# Antibody recognition of a cytochrome c5 family protein

Target, a cytochrome c5 family protein from Sedimenticola sp.: MKKTIIALAAAGMVVFGMNAQARSGEDIYKTVCKNCHDAPMAAGVMAPEIGNKEQWAPRIAKGKDALYDVALHGSKVNPAMVARGTCADCSDDELKAAVDYMIDKSK

Starting antibody Fv, numbered sequentially along each chain: VH: EVQLQQSGAELVRAGSSVKMSCKASGYTFTNFLMNWVKQRPGQGLEWIGYIYPFFDVIKYNEKFKGKTTLTVDKSSSTAYMQLRSLTSEDSAVYFCARLDLRSGSYGFDYWGQGTTLTVSS VL: DISMTQGTSSLSARLGDRVTISCRASQDVDNDLNWYQQKPDGTVSLLIYYASRLASGVPSRFSGSGSGTDYSLTISTLEQEDIATYFCQQLEDLPFTFGGGTKLEIK

Co-folded model of the target and the binder:
Amino acid sequence: MKKTIIALAAAGMVVFGMNAQARSGEDIYKTVCKNCHDAPMAAGVMAPEIGNKEQWAPRIAKGKDALYDVALHGSKVNPAMVARGTCADCSDDELKAAVDYMIDKSK
Amino acid sequence: EVQLQQSGAELVRAGSSVKMSCKASGYTFTNFLMNWVKQRPGQGLEWIGYIYPFFDVIKYNEKFKGKTTLTVDKSSSTAYMQLRSLTSEDSAVYFCARLDLRSGSYGFDYWGQGTTLTVSS
Amino acid sequence: DISMTQGTSSLSARLGDRVTISCRASQDVDNDLNWYQQKPDGTVSLLIYYASRLASGVPSRFSGSGSGTDYSLTISTLEQEDIATYFCQQLEDLPFTFGGGTKLEIK
């Protein structure tokens, strides 16, 4: 998000002058990933449901780098898992943080 | 109990089309991919493609994209495969098989019994 | 396409033998490797998924091993009912591809 928000002042002063800070993994999950990785939609899109240890255990066993790759580049086999979760303004680190959040909740 | 019941054997002439079925029972049809697999006599297995019944999204092996059409009827939990412009190369046993991508341990865990297609000249 | 090679198309062994069937992928498949059994009547069933996990109801004499490009299916003590053709399959990338099969006979 957020730096200087409003540039209404004549000198171009807006709240937008604040440095944008990386959004937390939880924030990215809730805004980008949750629609597909939470019940009830997870079943319909064949997505592993956050908090489901049985679904997540084999994925976690592949290692974080493999999971990050899926988040960044999409699933080679499930077309519903698109690259970057369709988030155009997410950084790689933000997407990795969202993966870490889902792992932590599902282990 | 999960079952995939395929339609009976077909004997058809070259140049025609055939449509075979795979009726699913014992599970929520829309929660699993339905795959189709070809096996020619004395040869291995070839993946034809899958259909994603929830969204009607289809992925084909490029080798089969102009040959096959995959469809579903959700109300009857039935998947269909149509083959067009049949030649002797299409003579084979065709299987349907389901796949659950949620498990993270991708397996075709249930297979139909196969439908034998014989293409005569 | 990832090609899958089973080095032996036909194998004969005695009851009680340890039998190993090999499978090689043309590139790393990251343990997204399954084994299937096709009985003489044509029925196909899943034996092993994720390289080494036993499918439900599969006898413990079956085991899978390997990583990267090289994988194996082992039957620790061959039984009469194990007469079948065995196929490996990769699910790392589309199109999903199978090995050519290994027909197992008891001599």

All structures and outcomes here were predicted by computer, and none was measured in a laboratory.

## Step 1: heavy Arg102→Ser

In CDR-H3, heavy Arg102 lay against target Ala43 and Met46, its backbone hydrogen-bonded to target Arg59. The serine variant's predicted binding was on par with that of the parent, here the starting design, which stayed in place. Serine kept the Arg59 bond and added bonds to target Gln55 and the Met46 backbone, perhaps compensating for its lost bulk.

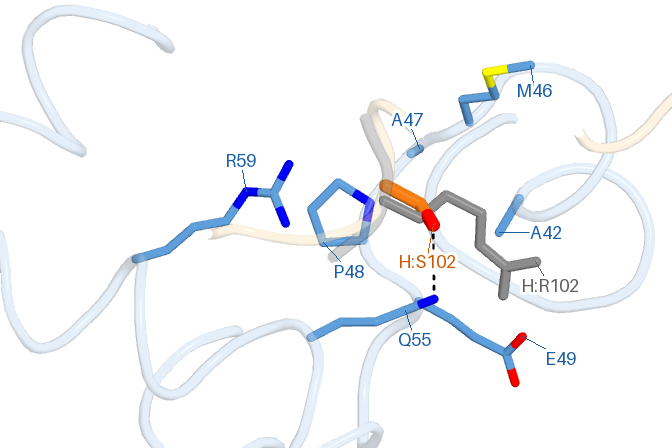
Heavy Arg102→Ser near target Met46, Gln55 and Arg59, with the old side chain gray, the new one orange and target residues blue. The close-ups each come from a single predicted structure, whose polar contacts are dashed; only those that persist from model to model count as bonds in the text.

## Step 2: heavy Tyr52→Phe

Heavy Tyr52, in CDR-H2, touched target Val45 and Met46 and hydrogen-bonded to their backbone. Taken on its own, the change appeared neutral for predicted binding and was not kept. Phenylalanine lost the bonds but covered target Gly44, Val45 and Met46, suggesting that the ring mattered more than the hydroxyl.

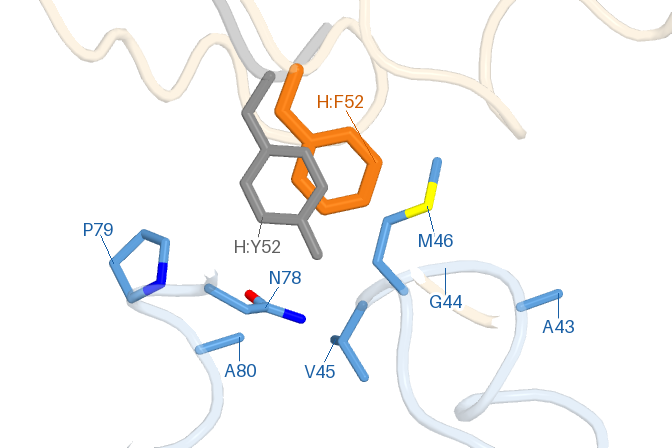
Heavy Tyr52→Phe beside target Gly44, Val45 and Met46.

## Step 3: heavy Arg102→Leu

Leucine replaced the heavy-chain arginine beside target Ala43, Met46 and Arg59. With this change, the binder's modelled hold loosened, and the parent stood. No reliable pose emerged, but a branched, nonpolar side chain may have fitted this partly polar site poorly.

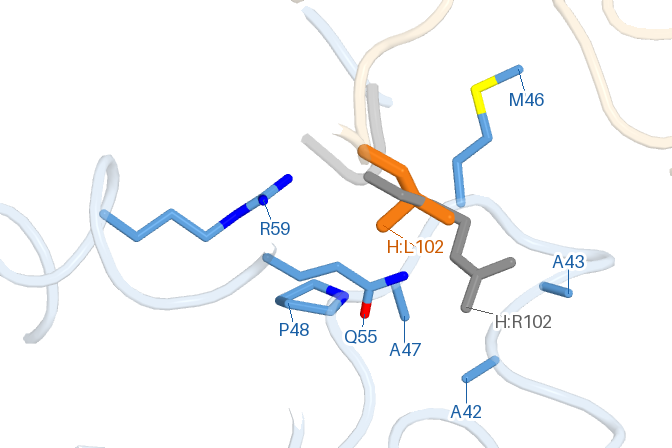
Heavy Arg102→Leu near target Ala43, Met46 and Arg59.

## Step 4: heavy Gly104→Gln

Heavy Gly104, in CDR-H3, only grazed target Gln55, Pro58 and Arg59. The variant's predicted grip neither tightened nor loosened, so glycine stayed. Glutamine hydrogen-bonded to target Glu54, but such a bond may gain little over those both partners make with water.

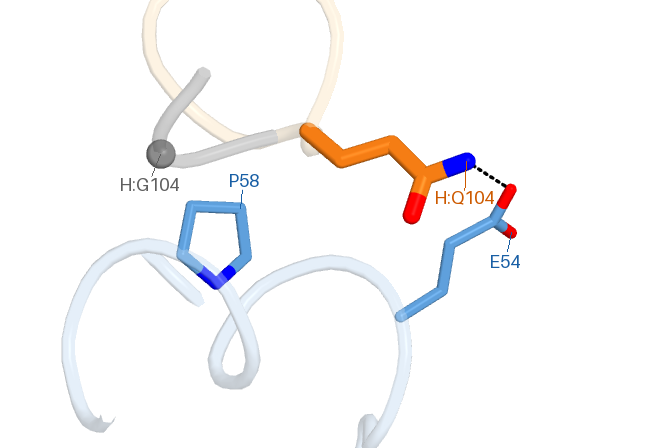
Heavy Gly104→Gln near target Glu54 and Pro58, with the old binder laid onto the new pose.

## Step 5: light Tyr50→His

Light Tyr50, in CDR-L2, brushed Pro58, Ala61 and Lys62 on a target helix. Under the change, computed binding was essentially unaffected, and the parent remained. Histidine rested on Pro58, where one ring could apparently stand in for another.

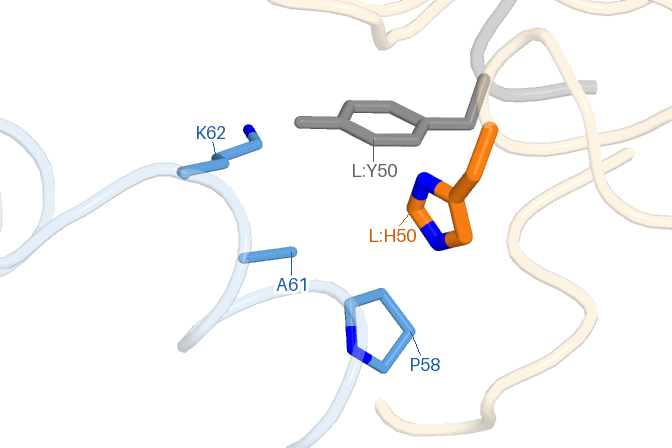
Light Tyr50→His facing target Pro58, Ala61 and Lys62.

## Step 6: heavy Phe32→Ile and Tyr50→Trp

Heavy Phe32, in CDR-H1, skimmed target Met46, while heavy Tyr50, in CDR-H2, hydrogen-bonded to the backbone of target Val77. The variant seemed, in the model, to bind about as strongly as the parent and was set aside. Isoleucine made no lasting contact, and tryptophan only grazed Val77. Heavy Tyr52 lost its target backbone bonds, but new ones from heavy Tyr52 to target Ala43 and heavy Arg102 to target Ala47 may have offset the losses.

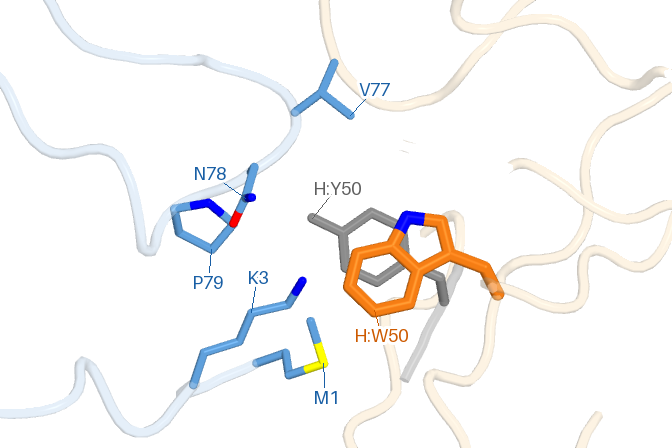
Heavy Tyr50→Trp near target Val77, Asn78 and Pro79.

## Step 7: heavy Tyr52→Phe and Arg102→Gly, light Asp32→Arg

Heavy Tyr52 and Arg102 both met target Met46, and light Asp32, in CDR-L1, formed a salt bridge with target Lys62. Predicted binding was weaker than the parent's, and all three changes were dropped. The pose was uncertain. Since Tyr52→Phe had been neutral alone, suspicion fell on a more flexible CDR-H3 or on a positive charge placed opposite Lys62.

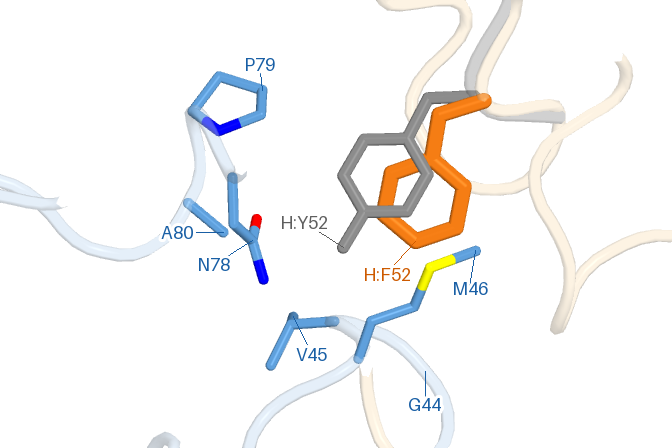
Heavy Tyr52→Phe near target Val45, Met46 and Pro79.

## Step 8: heavy Leu33→Tyr and Asp109→Asn, light Phe96→Leu

Heavy Leu33 (CDR-H1) touched target Met46, heavy Asp109 (CDR-H3) had no persistent target contact, and light Phe96 (CDR-L3) pressed on target Val77. Together the changes appeared neutral for predicted binding and were not kept. Tyrosine kept Met46, reached target Pro79 and hydrogen-bonded to target Asn78, whereas leucine hardly met Val77 and asparagine stayed clear. Gains and losses may have cancelled.

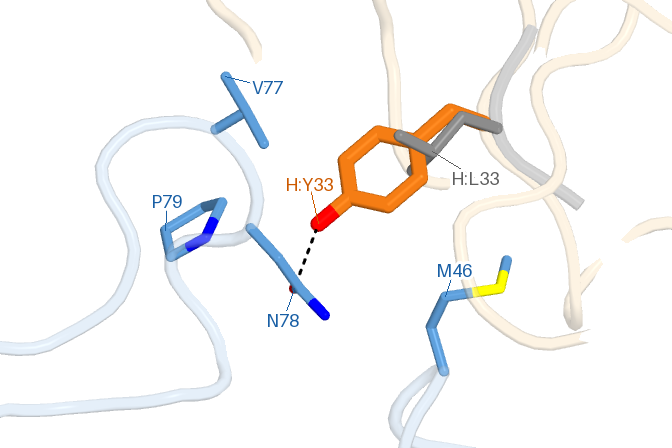
Heavy Leu33→Tyr among target Met46, Asn78 and Pro79.

## Step 9: heavy Tyr52→Phe and Phe55→Leu, light Glu92→Met

In CDR-H2, heavy Tyr52 met target Val45 and Met46, and heavy Phe55 met Val45. Light Glu92, in CDR-L3, formed a salt bridge with target Lys76. With these changes the modelled hold tightened, and the variant became the parent.

Heavy Phe52 now reached target Pro79, heavy Leu55 lay on target Ala80, and heavy Phe54 gained target Met41 and Val45. Light Met92 only brushed Lys76 and Val77 of the target. Broader nonpolar packing plausibly outweighed the lost salt bridge, though no single change could be credited.

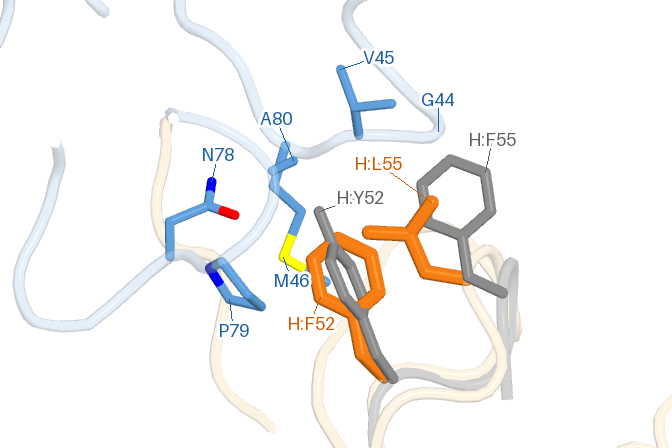
Heavy Tyr52→Phe and Phe55→Leu near target Val45, Met46, Pro79 and Ala80.

## Step 10: heavy Asn31→Met and Arg102→Ala

Heavy Asn31, in CDR-H1, lay against target Ala43. In this parent, heavy Arg102 spanned target Ala43, Met46, Ala47 and Gln55, kept its backbone bond to Arg59 and formed a salt bridge with Glu49. The predicted grip loosened greatly, and the pair was discarded. Without a dependable pose, crowding by methionine could not be distinguished from loss of the arginine's contacts.

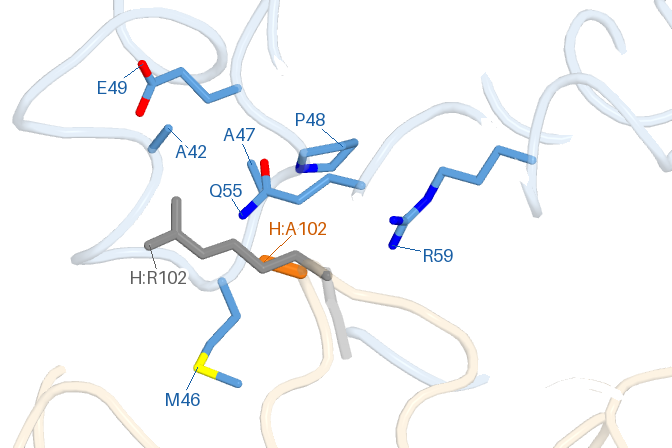
Heavy Arg102→Ala near target Met46, Glu49, Gln55 and Arg59.

## Step 11: heavy Phe32→Tyr

Heavy Phe32 made only glancing contact with target Met46. Under this change, computed binding was better, and tyrosine was carried forward. Its contact with Met46 was just as slight, so the contacts did not explain the gain.

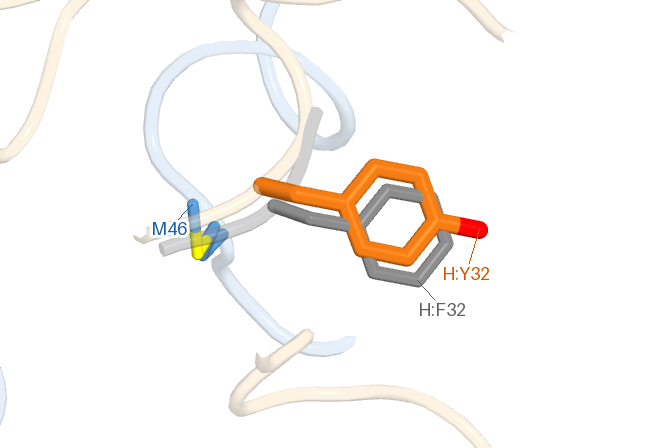
Heavy Phe32→Tyr beside target Met46.

## Step 12: heavy Leu33→Val, light Asp93→Leu and Phe96→Trp

Heavy Leu33 rested on target Met46, while light Asp93 and Phe96, in CDR-L3, met target Lys76 and Val77 respectively. The variant was predicted to bind far less strongly than the parent, which was retained. No trustworthy pose was found. Shorter reach toward Met46, loss of an acid beside Lys76 and crowding at Val77 were all possible causes.

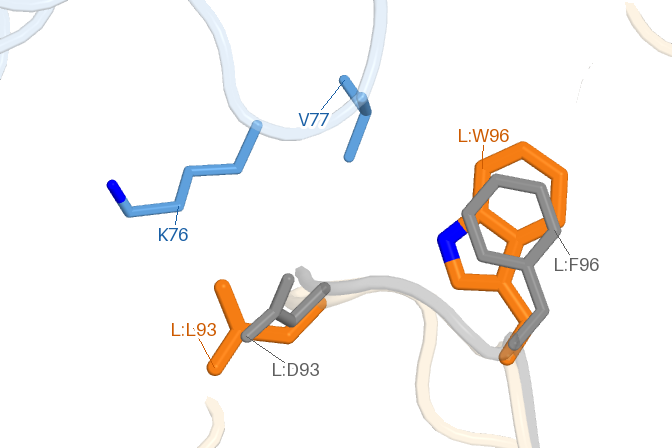
Light Asp93→Leu and Phe96→Trp near target Lys76 and Val77.

## Step 13: heavy Arg102→Ser, light Asp30→Gln

Heavy Arg102 still made its broad contacts, including the salt bridge to target Glu49, and light Asp30, in CDR-L1, touched target Lys62. Predicted binding was stronger than the parent's, and both changes were adopted.

Serine hydrogen-bonded to target Gln55 and, through its backbone, to target Met46 and Arg59. Glutamine scarcely reached Lys62. Because serine had been neutral in step 1, the gain may have depended on the glutamine or on the changes adopted since.

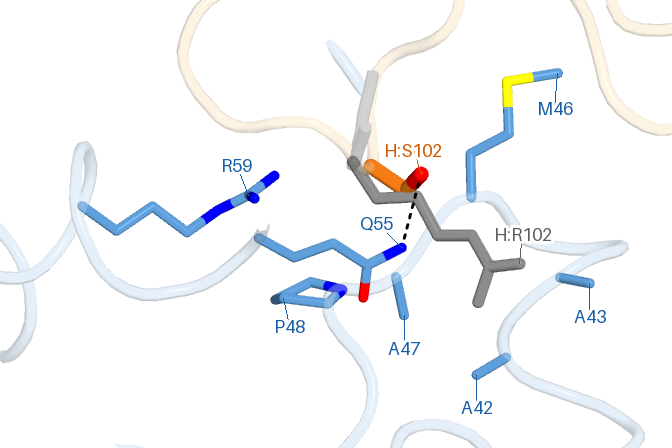
Heavy Arg102→Ser near target Met46, Ala47, Gln55 and Arg59.

## Step 14: light Tyr50→Phe

Light Tyr50 now lay on target Pro58 and hydrogen-bonded to its backbone. Taken on its own, the change appeared to favor binding in the model, and it entered the parent. Phenylalanine gave up the bond but settled against target Pro58, Ala61 and Lys62. A wholly nonpolar ring probably suited this helix face better than tyrosine or the histidine tried earlier.

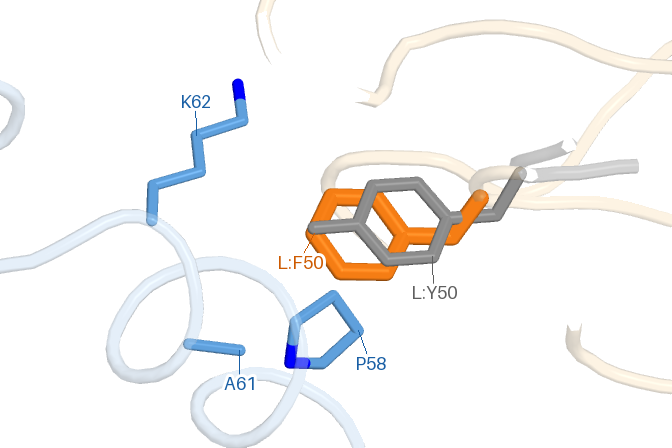
Light Tyr50→Phe against target Pro58, Ala61 and Lys62.

## Step 15: heavy Tyr50→Arg

Heavy Tyr50 hydrogen-bonded to the backbone of target Val77. With arginine there, the predicted hold loosened sharply, so tyrosine stayed. Arginine also bonded to that backbone, but heavy Asn31, Phe52 and Phe54 lost contact with target Ala43, Pro79 and Met41 respectively. Since tryptophan had been tolerated in step 6 without the bond, a flexible, charged side chain probably disturbed packing that a ring supported.

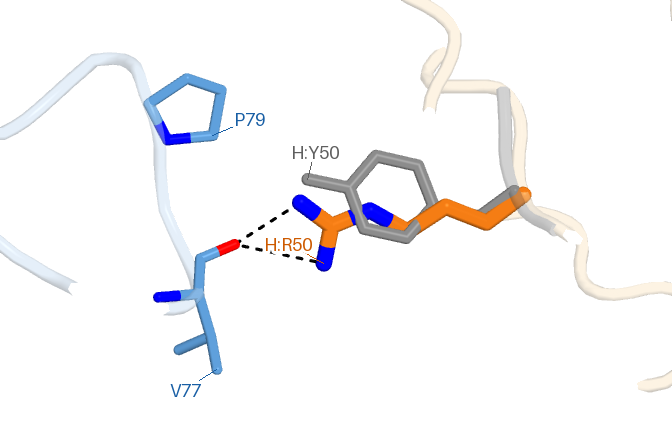
Heavy Tyr50→Arg near target Val77 and Pro79.

## Step 16: heavy Ser102→Ala

Heavy Ser102 touched target Met46 and Ala47, with a side-chain bond to target Gln55 and backbone bonds to Met46 and Arg59. The variant's modelled grip neither tightened nor loosened, and serine was retained. Alanine lost only the Gln55 bond, suggesting that the backbone did most of the work. This also cast suspicion on heavy Asn31→Met in step 10, although that parent differed.

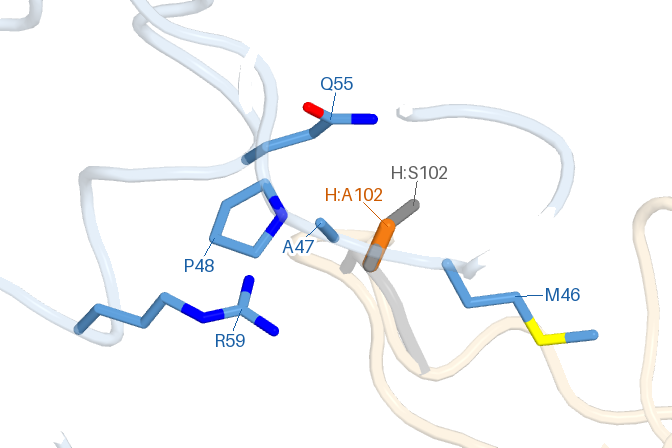
Heavy Ser102→Ala near target Met46, Gln55 and Arg59.

## The final design

The best design came from step 14. It carried heavy Phe32→Tyr, Tyr52→Phe, Phe55→Leu and Arg102→Ser, with light Asp30→Gln, Tyr50→Phe and Glu92→Met. It was predicted to bind far better than the start, through a confidently modelled interface.

Final sequence: VH: EVQLQQSGAELVRAGSSVKMSCKASGYTFTNYLMNWVKQRPGQGLEWIGYIFPFLDVIKYNEKFKGKTTLTVDKSSSTAYMQLRSLTSEDSAVYFCARLDLSSGSYGFDYWGQGTTLTVSS VL: DISMTQGTSSLSARLGDRVTISCRASQDVQNDLNWYQQKPDGTVSLLIYFASRLASGVPSRFSGSGSGTDYSLTISTLEQEDIATYFCQQLMDLPFTFGGGTKLEIK

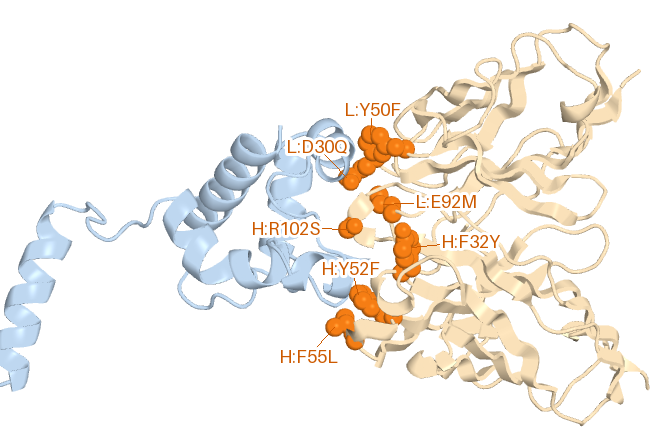
The whole final complex, with the target pale blue, the binder pale orange and side chains that differ from the start as orange spheres.

## What the target wants from a binder

The predictions favored nonpolar cover for two target segments, Met41 to Met46 and Val77 to Ala80. Heavy Leu33, Phe52, Phe54, Leu55 and Leu101 supplied it, together with light Leu94 and Phe96. They also favored an uncharged ring at heavy 50, phenylalanine at light 50 against the Pro58 helix, and, for unclear reasons, tyrosine at heavy 32.

At heavy 102, a small serine or alanine sufficed, with the CDR-H3 backbone bonding to target Met46 and Arg59. Light Asp32 and Asp93 remained beside target Lys62 and Lys76, though neither was tested alone.

The clearest things to avoid were arginine at heavy 50 and leucine at heavy 102. Methionine at heavy 31, glycine at heavy 102, arginine at light 32 and the step 12 trio were suspect only as parts of combinations. Overall, the predictions favored well-fitted nonpolar surfaces over additional side-chain hydrogen bonds.